Designing a nanobody against a clan AA aspartic protease

A surface that mixes charged side chains, hydrophobic patches and exposed backbone poses a chemical problem: burying the greasy parts is favorable, but every polar group stripped of water needs a new partner. The site considered here, on a clan AA aspartic protease from the TACK group, is such a surface, and the binder is a nanobody (VHH).

Target sequence: MVVRVPLEIKYLGNSLATSALVNSGYEADEPEIHLPLGFIERLGMKHEEARSEKYRVVGAEVSTRILGYVDVRINLEGRMTGWIKTRAVMVPGEYEVIISDALAEELGIILVKPKKGLWKLYGEELERESVEPQYWIE

Starting nanobody: QVQLQESGGGLVQAGGSLRLSCAASGTTSGIDMMGWYRQAPGKEREFVATIYSNGPTIYADSVKGRFTISRDNAKNTVYLQMNSLKPEDTAVYYCAVRQFAGGIKYYWGQGTQVTVSS

A model of the two together, with the target as the first chain:
């Protein structure tokens, strides 16, 4: 079991809500988020001229596209959090939104029982269940 | 560690069919996504199809309607049924999996050659 959290992601005045996979093994020096192609297009973010970097995944290279920056916050009813400026990347063939360890930390996400899908926000006692996955096919 | 072994590639005439298989072995708990990519000479590796353990399937536009992905969770095996093959489908086909094991890990197979003659 893994933890998925509800996020709101904003780019140039457009915003979308989505589930996001919390990946503690996704290390980055700054807050970083993987956005699927279908999500990028719905958000109105340009991607055709994005700089490509090769990304080595166990025995193979996969092109990763650097998209620029978006703003991210936790999407919870009745909660108004600040926006976290976050570097956006795209890996072809990945259809979930996935956040780096640095972004999870900035959002205040604490994994309580990741095997059971339980998490909470820093400074809160309420344990929350993982949300359902959302796949951005188009 | 997860090891992936593809099989089922070969030479086939245009219009024909092939079925690829990829078996995952080793520590396979937590594999949720299994999929196929392909790489033709001189081109980038491209997405072909993926299937999630909870059922959703995704296909590249170039193969939609001709290819069908399926999986056998008990055998940790993913299949790609390729029908109505075209010369443009000629490539090395790679199996890939995503595993949740203290983080997200990706594993790739060695690839199997598919050659479609006109």
């Amino acid at each position: 079991m893994v933890v998925r959290v509800p996020l709101e992601i904003k780019y140039l005045g457009n915003s979308l809500a989505t589930s996001a996979l919390v990946n503690s093994g996704y290390e980055a020096d700054e807050p970083e988020i993987h956005l699927p192609l279908g999500f990028i297009e719905r958000l109105g973010m340009k991607h055709e001229e994005a700089r490509s970097e090769k990304y080595r995944v166990v025995g193979a290279e996969v092109s990763t596209r650097i998209l620029g920056y978006v703003d991210v916050r936790i999407n919870l009813e009745g909660r108004m959090t600040g926006w976290i400026k976050t570097r956006a990347v795209m890996v072809p063939g990945e259809y979930e939104v996935i956040i780096s360890d640095a972004l999870a930390e900035e959002l205040g996400i604490i994994l309580v029982k990741p095997k059971k899908g339980l998490w909470k926000l820093y400074g809160e006692e309420l344990e929350r269940e993982s949300v359902e996955p959302q796949y951005w096919i188009e | 560690q997860v090891q992936l072994q593809e099989s089922g590639g070969g030479l086939v005439q245009a219009g024909g069919s092939l079925r690829l298989s990829c078996a995952a072995s080793g520590t396979t708990s937590g594999i949720d996504m299994m999929g196929w990519y392909r790489q033709a000479p001189g081109k980038e590796r491209e997405f072909v199809a993926t299937i999630y353990s909870n059922g959703p399937t995704i296909y590249a536009d170039s193969v939609k309607g001709r290819f069908t992905i399926s999986r056998d969770n008990a055998k940790n095996t993913v299949y790609l049924q390729m029908n109505s093959l075209k010369p443009e489908d000629t490539a090395v086909y790679y199996c890939a999996v995503r595993q949740f094991a203290g983080g997200i890990k990706y594993y790739w197979g060695q690839g199997t050659q598919v050659t479609v003659s006109s």

All structures and binding outcomes here are computed predictions, with no affinity measurements behind them. Numbering runs sequentially along each chain, without an antibody numbering scheme. Each candidate mutates the working design, the best nanobody so far, and is compared with it.

Problem 1. What does D32V/Y106F, in CDR1 and CDR3, do to binding?

Solution. Predicted affinity falls, and the starting design stays. Binder D32 lies near the like-charged target E96, while binder Y106 rests against target V57 and hydrogen-bonds to target E94. Valine removes a possible repulsion and phenylalanine removes the bonding hydroxyl, but the candidate cannot be placed reliably, so the cause is unclear.

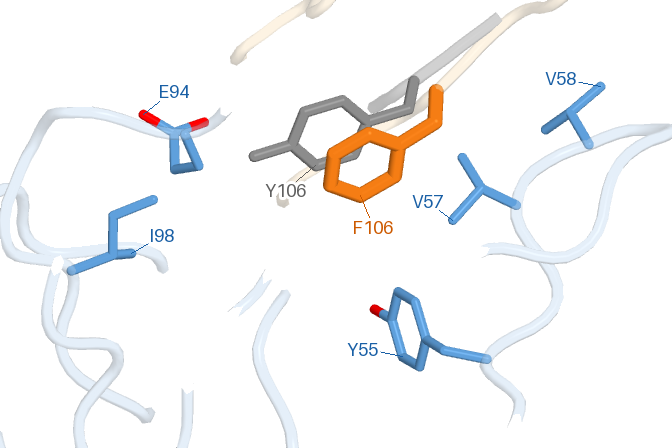
Y106F overlaid on the earlier pose, with the old side chain gray, the new one orange and target residues, including V57, V58 and E94, blue. Each close-up shows one of several predicted models, with close polar atoms joined by dashes; the text follows the consensus of the predictions, so the two can differ.

Problem 2. How does M33R/Q99R fare, with new arginines in CDR1 and CDR3?

Solution. Predicted affinity rises, making this the working design. Binder M33 only grazes target G93 and E94, whereas R33 hydrogen-bonds to the G93 backbone and forms a salt bridge with E94. Binder position 99 has no steady contact before or after. Pairing a long cation with this acidic loop is a plausible explanation, though the mutations are not tested separately.

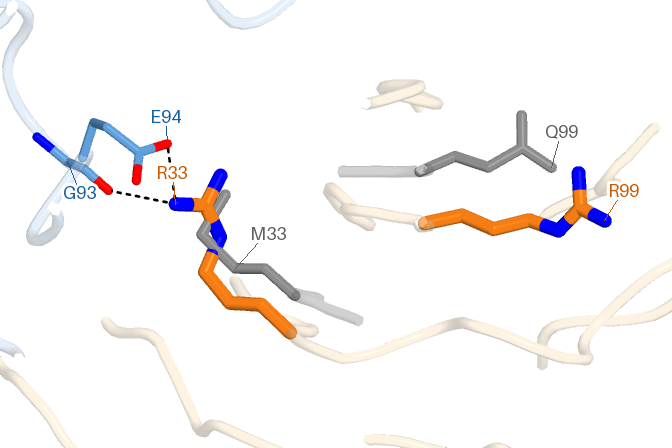
M33R/Q99R with target G93 and E94.

Problem 3. What follows when R98N/G102Q puts amide side chains into CDR3?

Solution. The modelled affinity falls, so neither mutation is kept. Binder R98, although near the positive target R4, forms salt bridges with target E94 and E96; the short, neutral N98 holds no lasting contact. Binder position 102 merely brushes the target in either form. The pose shifts and binder R33 reaches target E96, apparently without making up the loss.

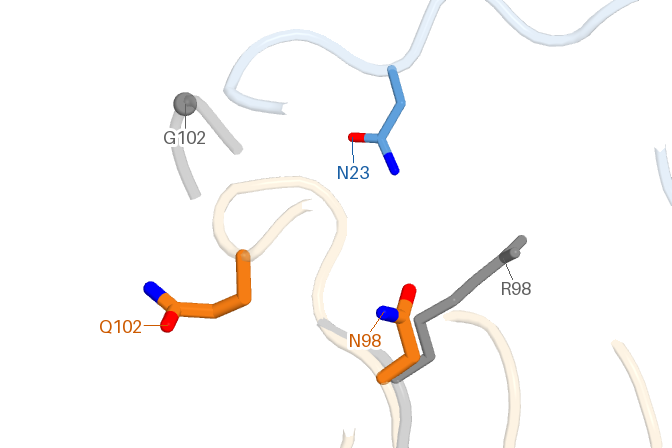
R98N/G102Q near target N23, with the old binder overlaid on the new pose.

Problem 4. I58L/R98K makes conservative swaps in CDR2 and CDR3. What is the effect?

Solution. Predicted affinity falls sharply, and the pair is dropped. Binder I58 lies against target Y95 and I137, and binder R98 pairs with target E94 and E96. No dependable pose emerges for the candidate. Since hydrophobicity and charge are preserved, branching at 58 or arginine's reach and hydrogen-bonding geometry at 98 may matter.

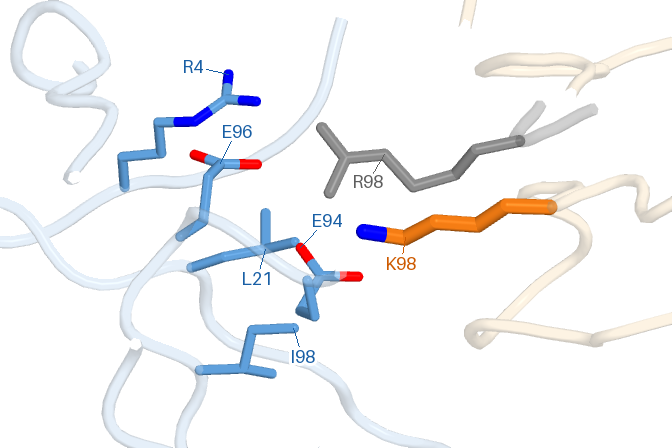
R98K among target R4, L21, E94, E96 and I98.

Problem 5. How does binding respond to A101V/I104L, both in CDR3?

Solution. Computed affinity falls, leaving the working design unchanged. Binder position 101 has no steady partner as alanine or valine. Binder L104 retains isoleucine's packing against target L21, N23 and I98 and adds a hydrogen bond from its backbone to N23. These contacts do not explain the decline.

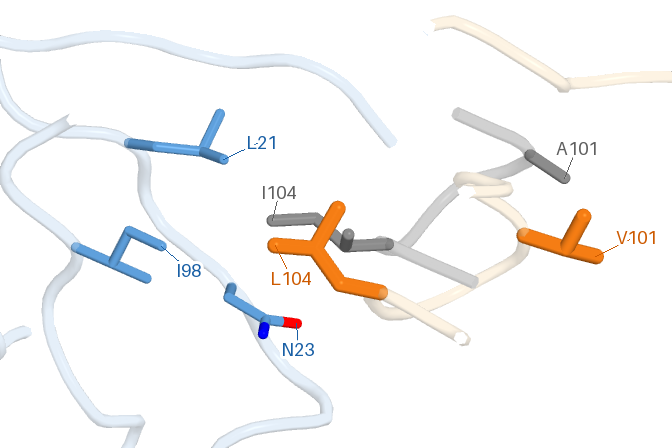
A101V/I104L with target L21, N23 and I98.

Problem 6. What happens with N54P/R98H, in CDR2 and CDR3?

Solution. There is a large fall in predicted affinity, and the candidate is set aside. Proline loses the hydrogen bond from binder N54 to target Y135. Binder H98, shorter than arginine and usually neutral, hydrogen-bonds to target E94 in place of the salt bridges to E94 and E96. The pose also shifts, and either loss could contribute.

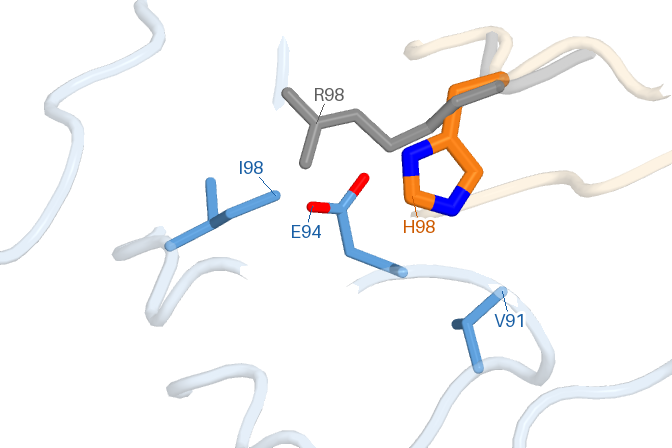
R98H near target V91, E94 and I98, with the old binder overlaid on the new pose.

Problem 7. What if R33N/R98N places asparagines in CDR1 and CDR3?

Solution. Expected affinity falls steeply, so the arginines stay. Binder R33 engages target G93 and E94, and binder R98 engages target E94 and E96. The candidate has no trustworthy pose, but short, uncharged amides are probably poor substitutes opposite these carboxylates.

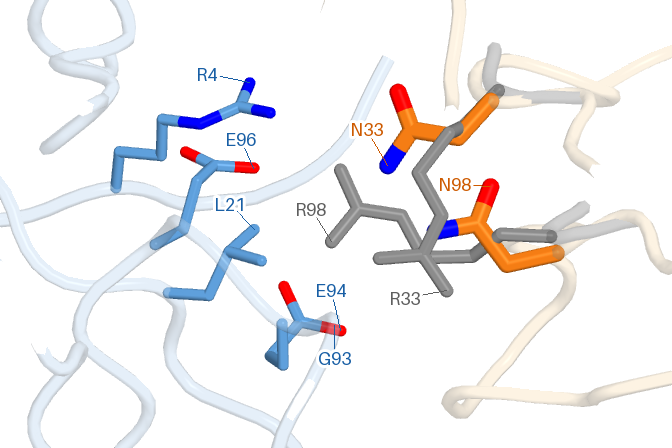
R33N/R98N overlaid on the earlier pose, near target G93, E94 and E96.

Problem 8. R33P/Y106R removes an arginine from CDR1 and adds one to CDR3. How does it compare?

Solution. Predicted affinity falls a long way, and the exchange is rejected. Proline cannot reproduce the bonds from binder R33 to target G93 and E94. Binder Y106, which touches target V58 and G59 and hydrogen-bonds to E94, is also gone. The new contacts are uncertain, but the unchanged net charge suggests that charge alone is insufficient.

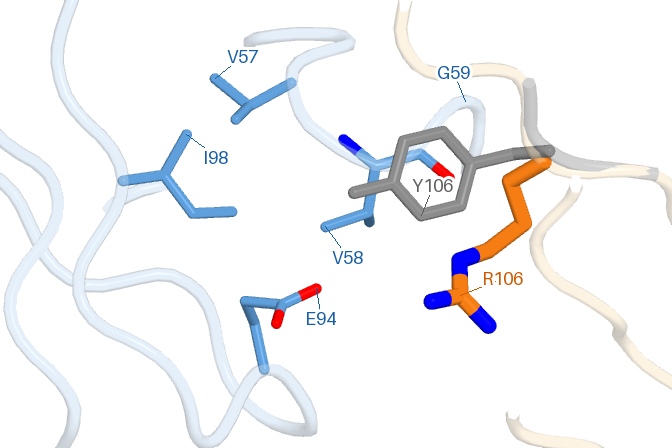
Y106R overlaid on the earlier pose, near target V58, G59 and E94.

Problem 9. What comes of F100Y/Y106P, both in CDR3?

Solution. Predicted affinity rises sharply, and this becomes the working design. Binder Y100 keeps phenylalanine's contact with target V2 but loses L21, while binder P106 gives up tyrosine's contacts with target V58, G59 and E94.

The gains appear elsewhere as the pose shifts. Binder R33 settles against target G93 and E94, binder Y52 gains a hydrogen bond to target E94, and binder R98 is no longer close to target R4. Proline restricts the backbone and may reshape CDR3 favorably, although its effect cannot be separated from that of F100Y.

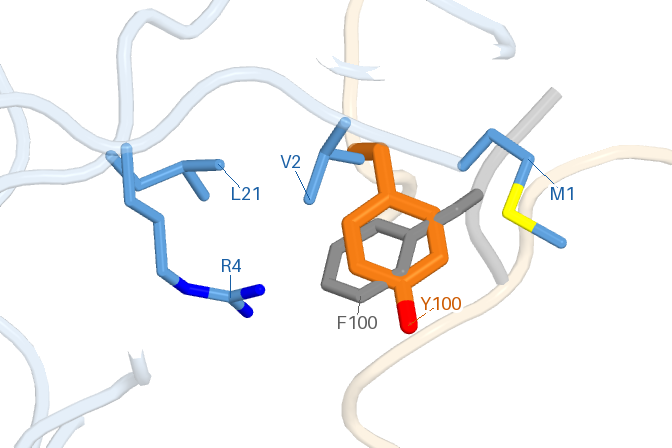
F100Y beside target M1, V2, R4 and L21.

Problem 10. G102R/G103K replaces neighboring CDR3 glycines with cations. What results?

Solution. Modelled affinity falls heavily, and the glycines remain. In the working design, binder G102 and G103 hydrogen-bond through their backbones to target N23, and G102 also bonds to the backbone of target S24. The candidate lacks a reliable pose. Long side chains may crowd this close approach or disfavor the turn that glycine permits.

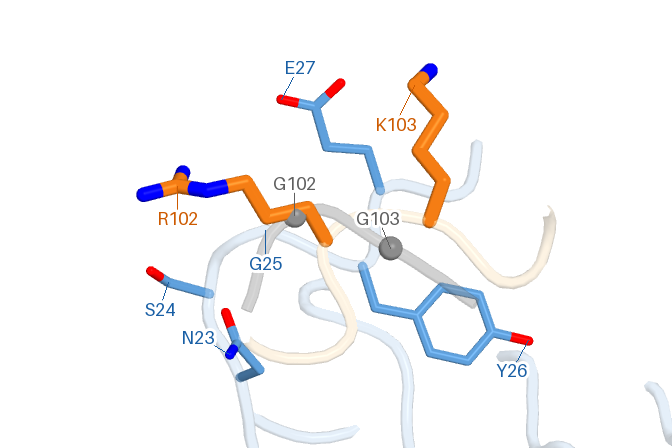
G102R/G103K alongside target N23, S24, G25, Y26 and E27.

Problem 11. What is the effect of Y52W/G103E, in CDR2 and CDR3?

Solution. A steep fall in predicted affinity rules this candidate out. Binder Y52 hydrogen-bonds to target E94 and the Y95 backbone while packing against target Y95 and Y135. Tryptophan is bulkier and lacks the hydroxyl, and glutamate could disturb the backbone bond from binder G103 to target N23. Without a credible pose, both explanations remain conjecture.

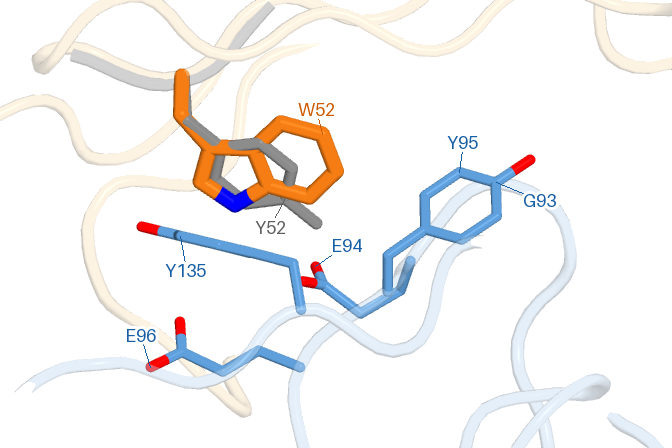
Y52W overlaid on the earlier pose, near target E94, Y95 and Y135.

Problem 12. How does CDR3 respond to the adjacent arginines of G102R/G103R?

Solution. Predicted affinity falls far below that of the working design, which stays. No convincing pose shows whether the backbone bonds to target N23 and S24 survive. Arginine and lysine at binder position 103 both fare badly alongside G102R, consistent with a need for small, flexible residues here.

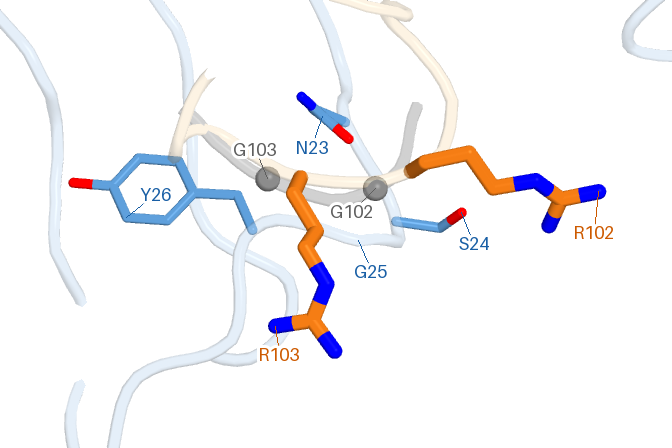
G102R/G103R next to target N23, S24, G25 and Y26.

Problem 13. What do the uncharged CDR3 mutations A101S/G103L do?

Solution. Computed affinity falls greatly, and neither is retained. Binder A101 sits against target S24, and the binder G103 backbone bonds to target N23; their replacements cannot be located with confidence. Candidates with positive, negative and hydrophobic residues at 103 all suffer, which points to the loss of glycine, though each carries another mutation.

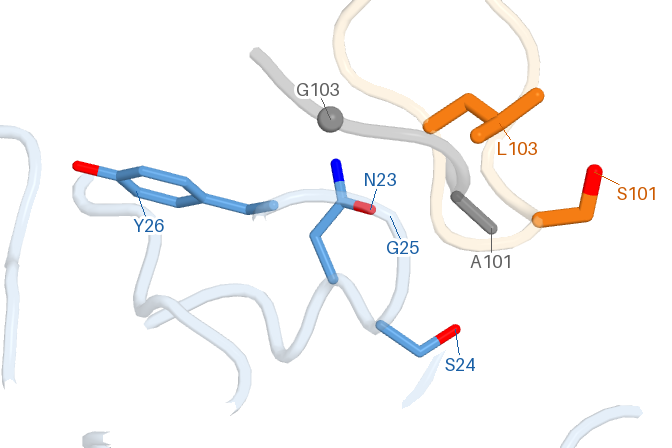
A101S/G103L with target N23, S24, G25 and Y26.

Problem 14. Where does R98Y/Y100F, within CDR3, take binding?

Solution. Predicted affinity falls, so the working design stands. Binder F100 keeps target V2, regains L21 and bonds through its backbone to target N23. Binder Y98, however, finds no steady partner, giving up arginine's salt bridges to target E94 and E96 and its packing against target I98. That loss probably outweighs the added contacts.

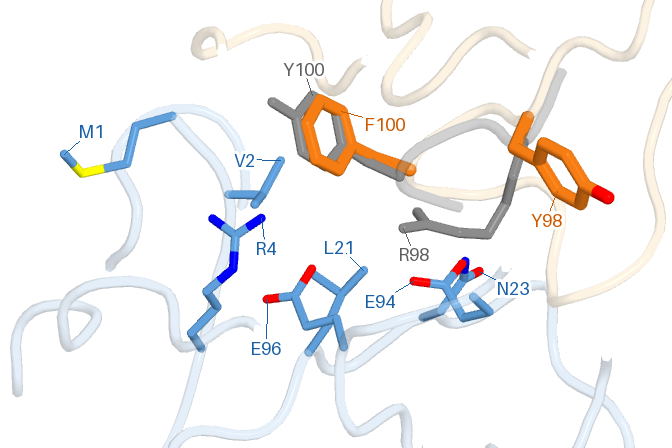
R98Y/Y100F among target V2, L21, N23, E94 and E96.

Problem 15. What happens when Y52T/P56I puts branched side chains into CDR2?

Solution. The fall in modelled affinity is large, and the pair is discarded. Binder T52 still touches target Y95 but loses tyrosine's hydrogen bonds and its contact with target Y135. Binder I56 meets Y135, as proline does. Nearby, binder R33 trades target G93 for Y95 and E96, and binder F47 loses target Y95. Threonine may be too short to support this network, though removing proline could also matter.

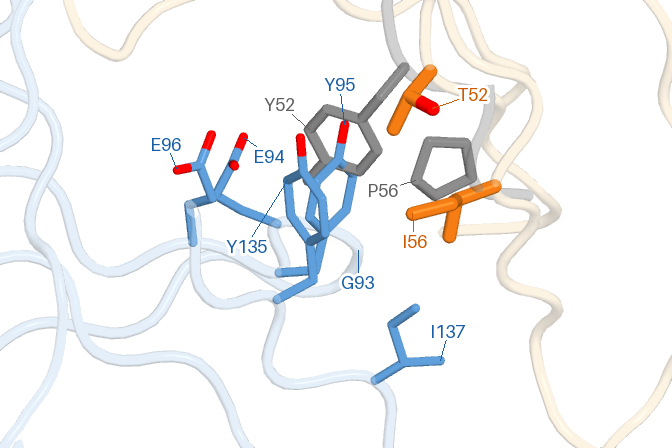
Y52T/P56I near target E94, Y95, Y135 and I137.

Problem 16. How does Y52K/R99Y, in CDR2 and CDR3, perform?

Solution. Expected affinity falls sharply, and neither mutation goes forward. Binder R99 only skims target N23, whereas binder Y52 engages target E94, Y95 and Y135. The candidate's placement is unresolved, but lysine, despite suiting the nearby negative charge, probably cannot replace a flat ring tipped with a hydroxyl.

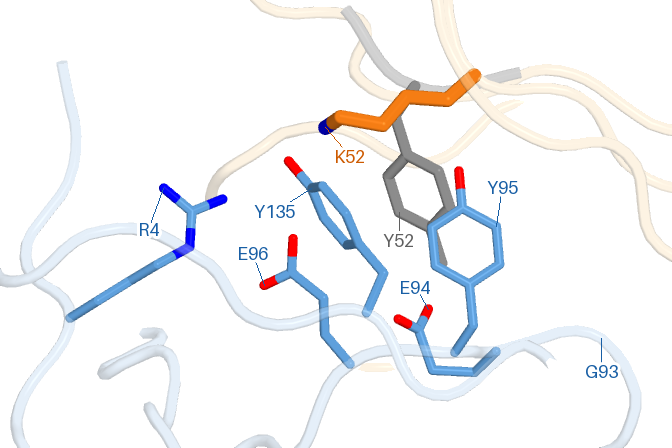
Y52K with target E94, Y95, E96 and Y135.

Problem 17. What does T50D/R99P, also in CDR2 and CDR3, bring?

Solution. Predicted affinity falls by a wide margin, and the working design holds. Binder T50 hydrogen-bonds to the target G93 backbone and lies against target Y95. Aspartate would bring negative charge toward an acidic loop, while proline at binder position 99, on the fringe of target N23, could distort CDR3. No secure pose is available to distinguish these possibilities.

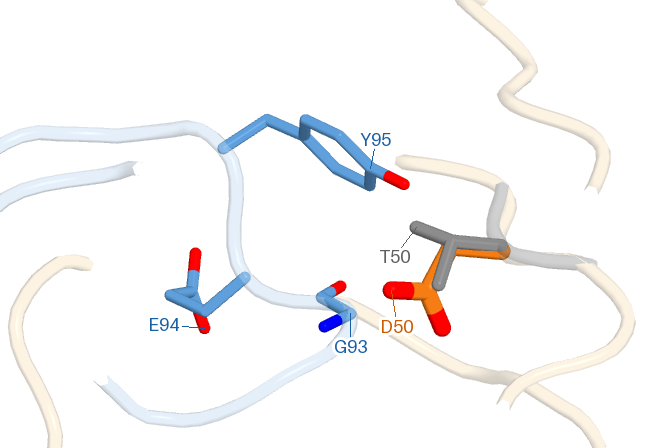
T50D overlaid on the earlier pose, beside target G93, E94 and Y95.

Problem 18. What is the outcome of Y100F/I104L in CDR3?

Solution. Predicted affinity rises, and both mutations enter the working design. Binder F100 keeps target V2, adding contact with L21 and a backbone hydrogen bond to target N23. Binder L104 keeps isoleucine's contacts with target Y26 and I98 and also reaches target H34 and V91. Fuller packing plausibly explains the gain. Each mutation also occurs in a rejected candidate, suggesting that its value depends on the accompanying mutation or the pose.

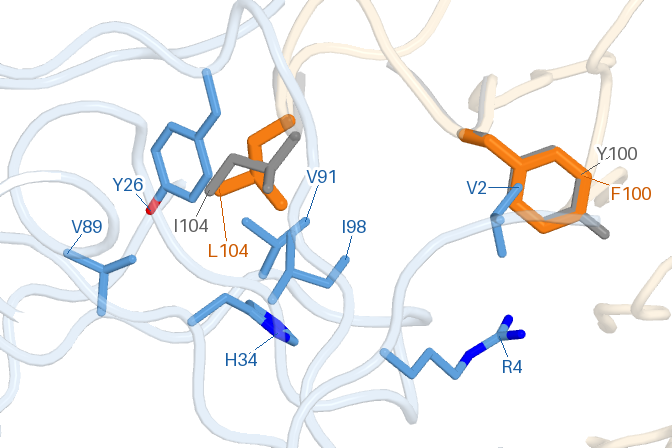
Y100F/I104L among target V2, Y26, H34, V91 and I98.

Candidate 18 is the best design overall, with predicted affinity far above the start. It carries M33R/Q99R/I104L/Y106P, position 100 having returned to phenylalanine, and its interface is modelled with confidence.

Final nanobody: QVQLQESGGGLVQAGGSLRLSCAASGTTSGIDRMGWYRQAPGKEREFVATIYSNGPTIYADSVKGRFTISRDNAKNTVYLQMNSLKPEDTAVYYCAVRRFAGGLKPYWGQGTQVTVSS

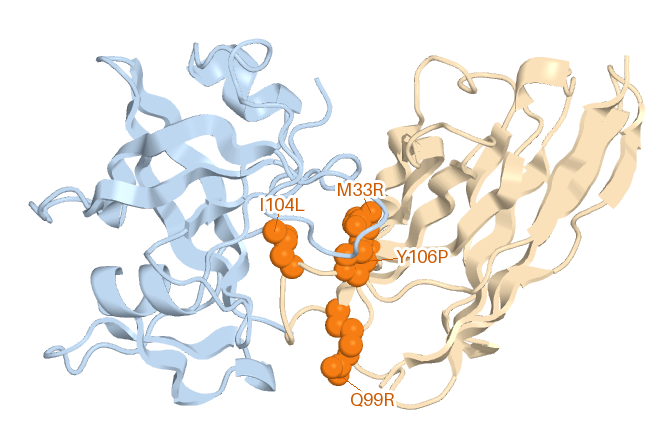
The final complex, with the target pale blue, the binder pale orange and side chains that differ from the start as orange spheres.

Against the target loop from G93 to E96, the predictions favor arginines at binder positions 33 and 98, where their reach and charge suit the glutamates. They also favor tyrosine at 52, whose ring and hydroxyl engage target E94, Y95 and Y135. Binder F47, T50 and I58 surround target Y95, while binder N54 and P56 meet target Y135.

In CDR3, the predictions favor glycines at 102 and 103 for backbone bonding to target N23 and S24. Hydrophobic side chains flank them: phenylalanine at 100 against target V2 and L21, and leucine at 104 against target Y26, H34, V91 and I98. Proline at 106 accompanies the large predicted gain without a steady contact of its own.

Because every candidate pairs mutations, these preferences for single positions are inferences. The predictions argue against replacing binder R33 or Y52, exchanging R98 even for lysine, adding side chains at 102 and 103, or, more tentatively, placing an acid at 50.